A binder for this site on the SsrA-binding protein of Myxococcia had to reconcile two kinds of chemistry: nonpolar and aromatic side chains exposed on β-strands, and neighboring helices rich in arginine and lysine. The starting design was a 64-residue minibinder with two helices. All structures and binding effects described here were computed, and none has been tested by experiment.

Target sequence: MATPRPADGFKLISENRRASMRYTVDEVIEVGIVLTGAEVKSLRAGKMELGDTYAMVLNGQLTLINAYIAPYKYATGPKVEEKRARRLLAHRAEIDRIDGKVSQKGLTLIALRAYFKDSKVKIELGLAHAKDGADRRQEIKRREGDREARAAIKRRMH

Starting binder sequence: QPIKLSAKQLEQLYAAMIEAVKEAVEEAAEEDEDEDEEEEEELHAQMMPEFNRRFYALLREQRQ

The two are predicted to dock like this:
């Protein structure tokens, strides 16, 4: 008898913490990723960084660029590079749709989150455009306003 | 006539440009005694979109 499945259909591995400061996300897309067994083991320990991670479509293939996964082990053969390009998994029609938007609209394909879903690693991509200086300054002001409002609320609670 | 780059070479080029932006931002942060996250993000915002425009122009040219 298989053991009862814990309710662990989703487990966050990593988030791109700089995304909201850098980009406005127009659309999110969930994709799979091709990993080695060693990389999967490293991700179970949460050893991934996405802050400078992008995706692109080359020759009909969706590829993750510059994602860091810490080494889990070594081998006598070729070493697995921490920032190697990794193939992403999506339906052909979705890849073609994404490629069209990146190519025609000047959108950038960024990595937003990585997580386990039903024991498989998934990447959440964002079709995004870069914030300009005014948009970024407004985001900074919004964050500062929230802090000041929270501080004012705390003072009243005295 | 520009020589076509392989898919592998394009991946490597894109990764190298991302790292160059990251290194430039990190160098600026190390030189500033009153380091400011806003200044780092401003430099990134100047460099990365320009790089992306040029990279995708290269891709379009190669696709014919």
């Amino acid at each position: 008898m298989a053991t009862p499945r814990p309710a662990d259909g989703f487990k966050l591995i990593s988030e791109n913490r700089r995304a909201s400061m850098r980009y406005t996300v127009d659309e999110v897309i969930e994709v799979g990723i091709v990993l080695t067994g060693a990389e999967v083991k490293s991700l179970r320990a949460g050893k991934m960084e996405l802050g400078d991670t992008y995706a692109m479509v080359l020759n009909g293939q969706l590829t993750l660029i510059n994602a860091y996964i810490a080494p889990y082990k070594y081998a006598t053969g070729p070493k697995v590079e921490e920032k190697r390009a990794r193939r992403l998994l999506a339906h052909r029609a979705e890849i073609d749709r994404i490629d069209g938007k990146v190519s025609q609209k000047g959108l950038t394909l960024i990595a937003l989150r990585a997580y386990f879903k039903d024991s498989k690693v998934k990447i959440e991509l964002g079709l995004a455009h870069a914030k300009d200086g005014a948009d970024r300054r407004q985001e900074i002001k919004r964050r500062e306003g929230d802090r000041e409002a929270r501080a004012a609320i705390k003072r009243r609670m005295h | 006539q520009p020589i076509k780059l392989s898919a592998k070479q394009l991946e490597q080029l894109y990764a190298a440009m991302i790292e160059a932006v990251k290194e430039a931002v990190e160098e600026a942060a190390e030189e500033d005694e009153d380091e400011d996250e806003e200044e780092e993000e401003e430099l990134h915002a100047q460099m990365m979109p320009e790089f992306n425009r040029r990279f995708y122009a290269l891709l379009r040219e190669q696709r014919q």

Each mutant was made from, and compared with, the best design so far, called the incumbent. Changes always refer to the binder, and their contact partners to the target.

The first mutant combined Leu10Ile, Glu11Phe and Ile18Tyr in helix 1. Leu10 and Glu11 had both rested on target Leu58, Glu11 also reaching Thr63, Ile65 and Ala85, while Ile18 lay against Asp52, Tyr54 and Asn66. The result was a large predicted loss, with no reliable binding geometry. Two new aromatic rings may have crowded this face, although no change was tested alone.

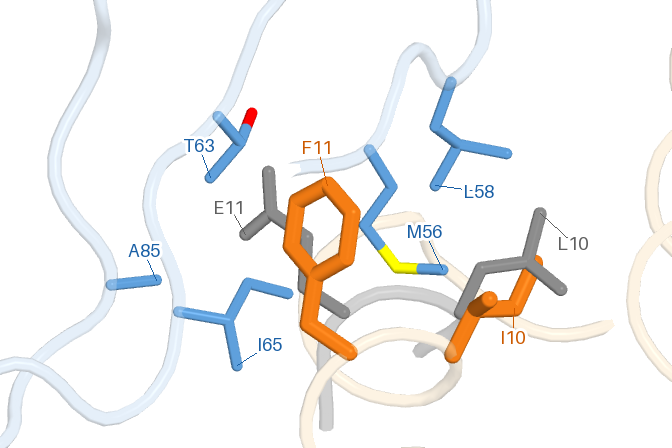
Glu11Phe and Leu10Ile near target Met56, Leu58 and Ile65, with old side chains gray, new ones orange and target residues blue. Throughout, dashed lines are the polar contacts of just the one model drawn; the text goes by what most predictions agree on, which may be fewer bonds.

Ala15Met, Glu41Asp and Arg63Ile came next. Ala15 had grazed target Ile65 and Asn66; in helix 2, Glu41 had formed salt bridges with Arg18 and Arg22, and Arg63 had bonded to Asp99 and Ser103. This mutant was predicted to bind more weakly. Asp41 kept both bridges and Met15 gained contacts, but Ile63 had no steady partner and binder Glu19 lost its hydrogen bond to Asn66. The bulkier methionine may have disturbed that neighborhood.

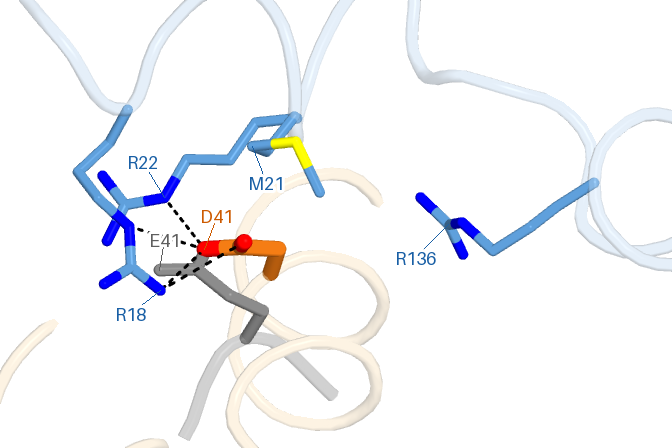
Glu41Asp with target Arg18, Met21 and Arg22.

Glu41Trp and Arg60Ser replaced the arginine-paired glutamate and a residue that only brushed target Ser103. A predicted loss followed. Trp41 reached Lys131 and Arg136 and hydrogen-bonded to the Met21 backbone, while Ser60 lay free. Binder Glu11 and Leu59 both left target Leu58, suggesting that accommodating the indole cost packing elsewhere.

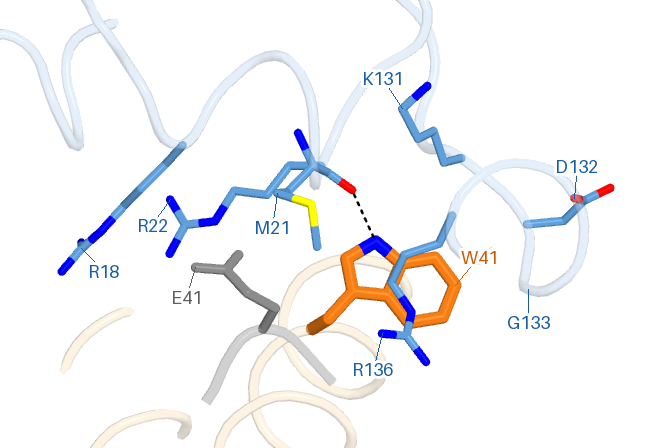
Glu41Trp among target Met21, Arg22, Lys131 and Arg136.

Tyr14Ile and Glu41Ile altered the same glutamate and a helix 1 tyrosine that had covered target Tyr54, Met56 and Ile65. The predicted loss was large, and no dependable pose emerged. Isoleucine offers neither a broad ring for the strands nor a polar tip for the arginines, and either deficit could have mattered.

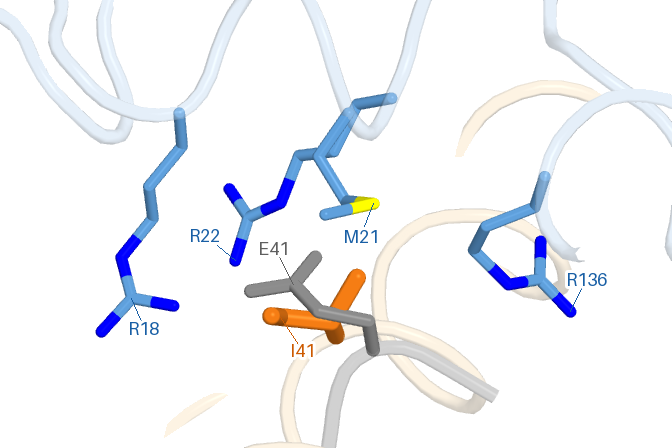
Glu41Ile, superimposed on the earlier pose, beside target Arg18 and Arg22.

Glu11Arg reversed the charge beside target Ile65, and Phe55Ile replaced a helix 2 ring that had leaned on Met56. Weaker binding was predicted. Arg11 found a salt bridge with Glu81, but binder Glu19 lost its bonds to Asn66 and Lys83, and Ile55 scarcely reached Met56. The new ion pair apparently did not repay these losses.

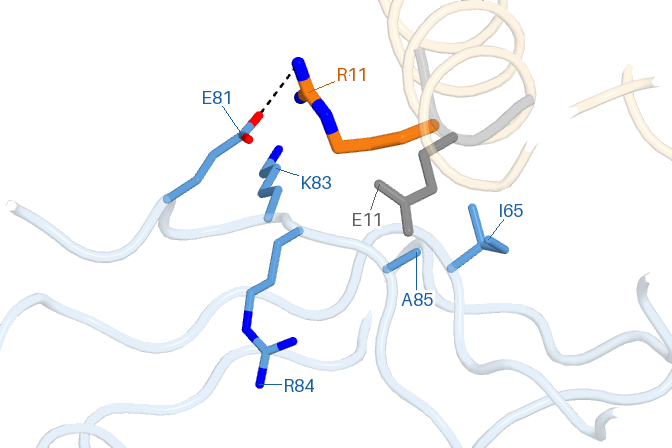
Glu11Arg near target Glu81 and Arg84, with the earlier binder superimposed on the new pose.

In helix 2, Glu38Tyr, Pro49Glu and Asn52Phe altered a contact with target Ile140 and glancing ones with Ala130 and Thr108, respectively. The mutant was predicted to bind more weakly. Tyr38 met Met21 and Arg143, Glu49 hydrogen-bonded to the Ala130 backbone, and Phe52 lay on Tyr54 and Thr108. However, the binder moved and its Glu11 left Leu58, Thr63 and Ile65, so local gains may have come at helix 1's expense.

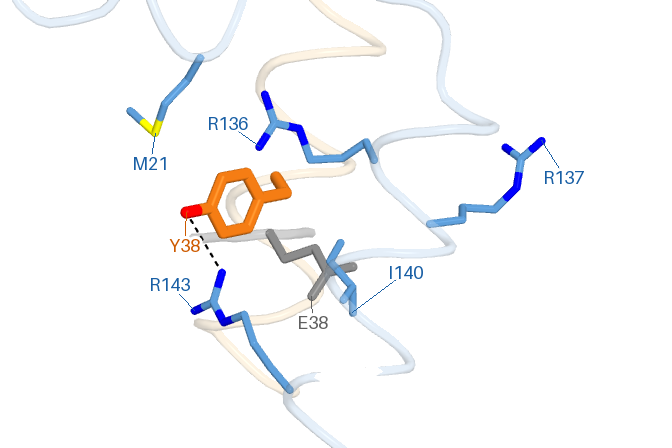
Glu38Tyr with target Met21, Ile140 and Arg143.

Glu11Gln, Glu42Ile and Arg63Lys were then combined. Glu11 had lain by target Ile65, while Glu42 and Arg63 had formed salt bridges with Arg136 and Asp99. Predicted binding was essentially unchanged, and the incumbent stayed. In a shifted pose, Gln11 touched Met56, Ile42 rested on Arg136 and Lys63 had no lasting partner. Both bridges thus seemed dispensable, or were offset by new contacts.

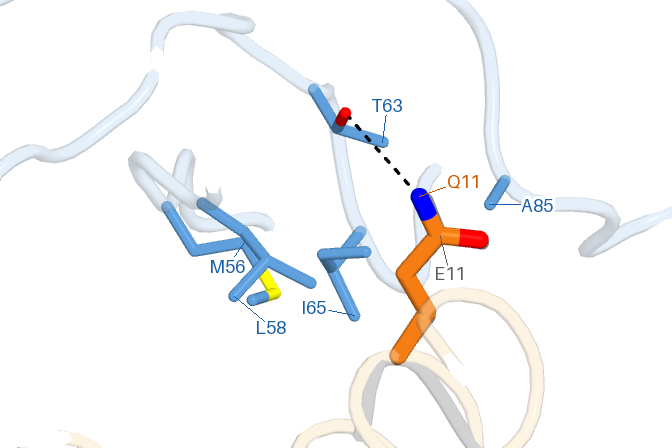
Glu11Gln near target Met56, Ile65 and Ala85.

Ala7Asp, Gln46Arg and Met48Phe involved an alanine just within reach of target Leu58 and Asn59, an unengaged glutamine, and a methionine lying on Tyr54. This set gave a predicted gain and became the incumbent. Asp7 contacted Leu58 and hydrogen-bonded to Asn59, Phe48 spanned Tyr54 and Thr108, and Arg46 remained free. The added bond and the broader ring were both plausible contributors.

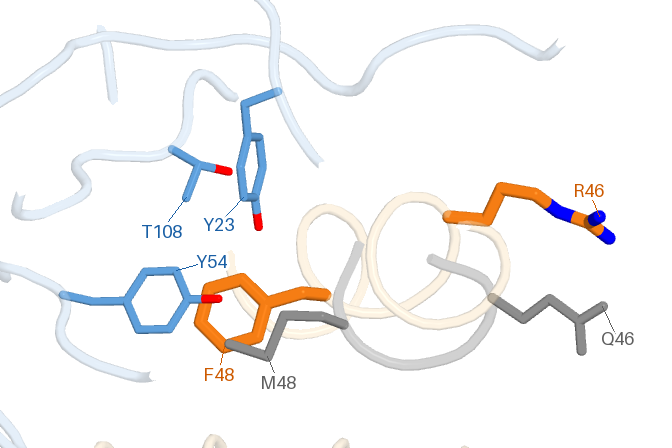
Met48Phe and Gln46Arg, with target Tyr23, Tyr54 and Thr108.

Glu11Ile, Val25Pro and Phe48Met followed. Glu11 now touched target Thr63 and Ile65, Val25 had no steady partner, and Phe48 bridged Tyr54 and Thr108. The mutant was predicted to bind much more weakly. Ile11 met Met56 and Leu58, Met48 relinquished Thr108, and Pro25 stayed off the target. Proline lacks a backbone NH and may have disrupted helix 1, compounding the loss of the ring.

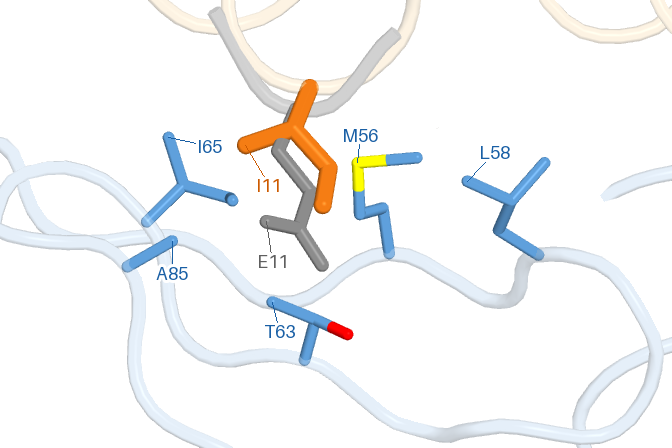
Glu11Ile beside target Met56, Leu58 and Ile65.

Glu41Gln neutralized the partner of target Arg18 and Arg22, while Pro49Val replaced a helix 2 proline that skimmed Thr108 and Ala130. Tighter binding was predicted, and both changes were carried forward. Gln41 gave up the salt bridges but hydrogen-bonded to Arg22 and stayed against Met21. Val49 made only light contacts, and binder Ala45 gained Tyr23. A neutral polar group apparently sufficed at position 41, and removing proline may have regularized the helix.

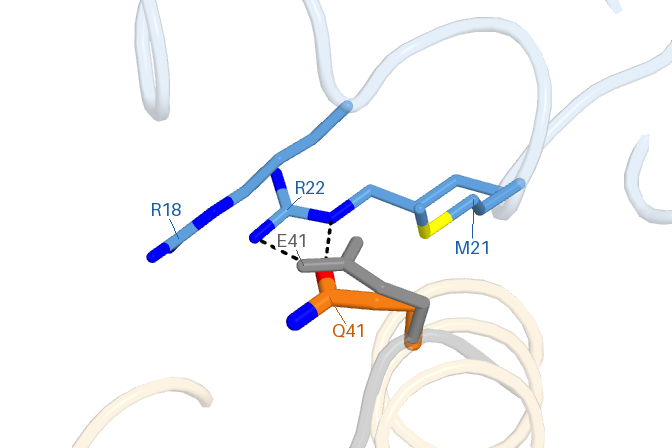
Glu41Gln with target Arg18, Met21 and Arg22, the earlier binder superimposed on the new pose.

Tyr14Trp enlarged the ring over target Tyr54, Met56 and Ile65, and Ala45Gly removed a methyl group nestled against Arg22 and Tyr23. A large predicted loss resulted. Trp14 retained the same partners, whereas Gly45 hardly touched its own. Glycine's poor helix propensity may have added to the lost packing, though a misfit of the indole could not be excluded.

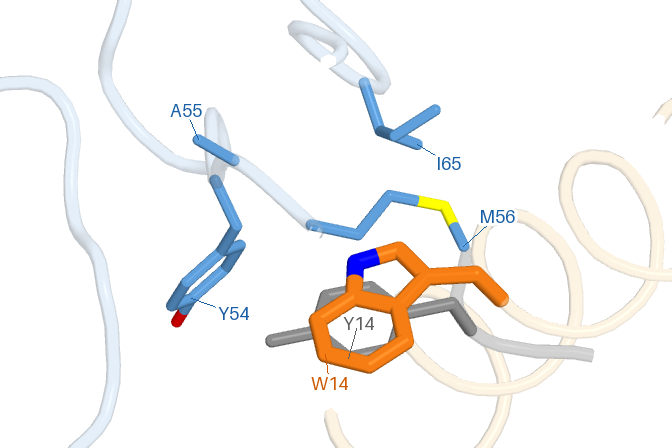
Tyr14Trp over target Tyr54, Met56 and Ile65.

Glu11Ile was paired with Phe55Thr, at two positions that both contacted target Met56 in the incumbent. The pair was predicted to bind more weakly. Ile11 lay against Leu58, Ile65 and Ala85, but Thr55 made no steady contact. As with isoleucine earlier, a smaller side chain at position 55 probably left Met56 poorly covered.

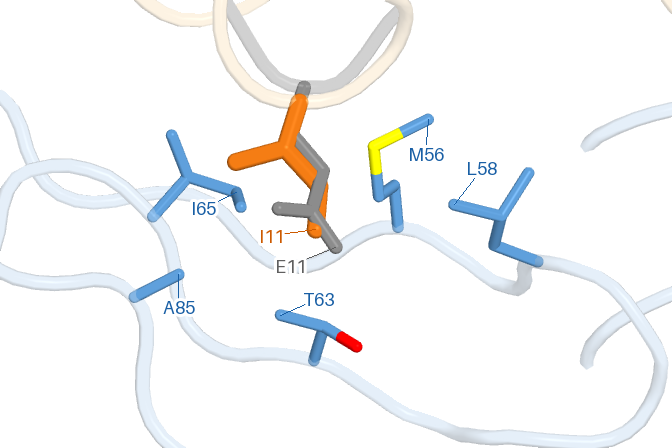
Glu11Ile among target Leu58, Ile65 and Ala85.

Tyr14His and Asp32Ile changed the ring on target Tyr54, Met56 and Ile65 and a loop residue with no regular partner. Predicted binding fell sharply, and the binder could not be placed with confidence. Histidine, smaller and more polar, may have suited the patch poorly, and isoleucine may have distorted the loop.

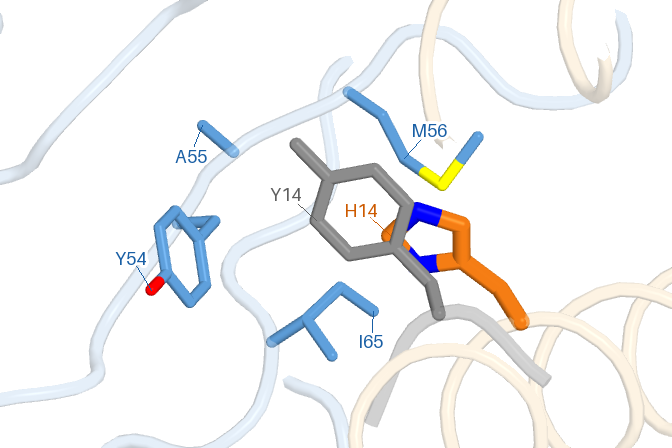
Tyr14His near target Tyr54, Met56 and Ile65.

Glu11Ile was next combined with Glu42Gln; the two glutamates had rested on target Met56 and Ile65, and on Arg136, respectively. The outcome was a predicted gain, and this mutant became the incumbent. Ile11 contacted Met56, while Gln42 only brushed Met21, Gly133 and Gln138. The pose shifted, with binder Gln12 and Leu13 meeting target Met157, and binder Ala16 meeting Arg156. Engaging this C-terminal helix may have provided the gain, but the changed residues' own contacts did not explain it.

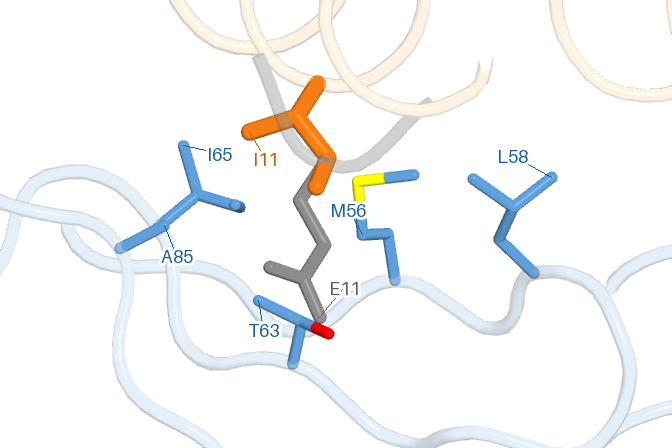
Glu11Ile with target Met56, Leu58 and Ile65.

Ile18Asp and Leu59Asn replaced side chains that had lain against target Asp52, Tyr54, Ile65 and Asn66, and against Leu58, respectively. Much weaker binding was predicted, with no trustworthy pose. Both changes removed nonpolar surface, and Asp18 might also have repelled target Asp52.

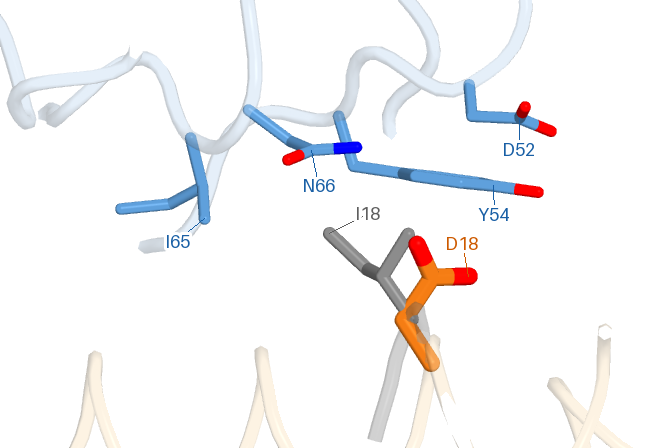
Ile18Asp, superimposed on the earlier pose, near target Asp52, Tyr54, Ile65 and Asn66.

Leu13Val, Leu43Asp and Met47Phe altered contacts along the target's C-terminal helix: Leu13 with Met157, Leu43 with Lys141 and Arg142, and Met47 with Arg142 and Gly145. They produced a predicted loss. The binder shifted, leaving Val13 and Phe47 without steady partners and Asp43 just grazing Arg136. Helix 1 lost target Ile153, Arg156 and Met157, suggesting that the original aliphatic side chains had helped hold this surface.

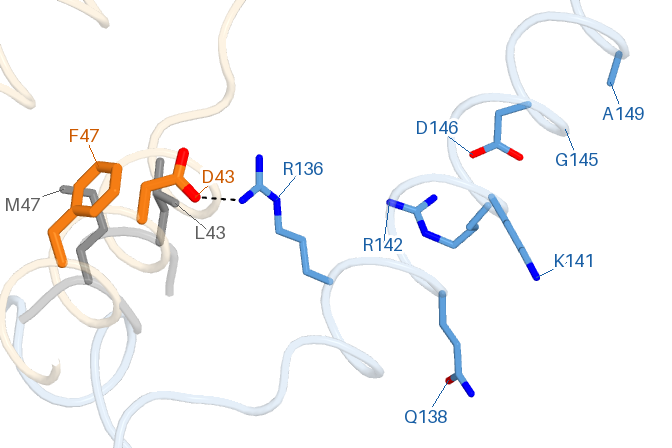
Met47Phe and Leu43Asp near target Lys141, Arg142 and Gly145.

The best design overall was therefore the Glu11Ile and Glu42Gln mutant, which also carried Ala7Asp, Glu41Gln, Gln46Arg, Met48Phe and Pro49Val. It was predicted to bind far more tightly than the start, through a confidently modeled interface in which binder Arg46 now bonded to target Gln138 and Glu139.

Final binder sequence: QPIKLSDKQLIQLYAAMIEAVKEAVEEAAEEDEDEDEEEEQQLHARMFVEFNRRFYALLREQRQ

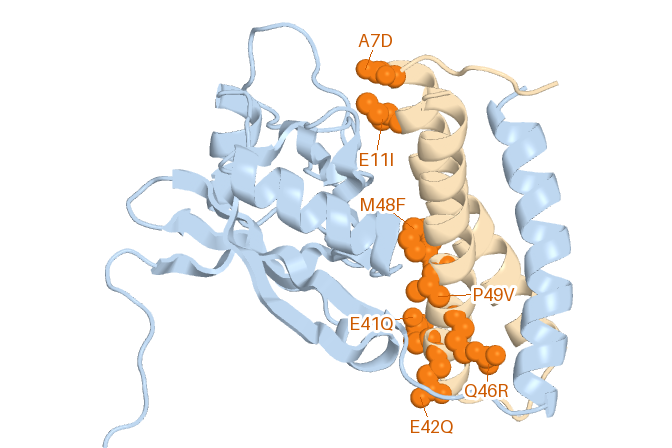
The final complex, with the target pale blue, the binder pale orange and side chains differing from the start as orange spheres.

Although changes were always tested in groups, the predictions favored broad nonpolar coverage of the target's strands around Tyr54, Met56, Leu58 and Ile65. The binder supplied this through tyrosine at 14, phenylalanine at 48 and 55, and aliphatic residues at 10, 11, 18 and 59. Its Leu13, Leu43 and Met47 extended the interface to the target's C-terminal helix, and its Ala45 fitted against target Arg22 and Tyr23. At the margins, the favored designs had Asp7 hydrogen-bonding to target Asn59 and Gln41 to Arg22, and preserving every salt bridge appeared unnecessary. The predictions disfavored mutants that replaced Tyr14, shrank Phe55, made positions 18 and 59 polar, put a hydrophobic residue at 41, or introduced proline or glycine into a helix.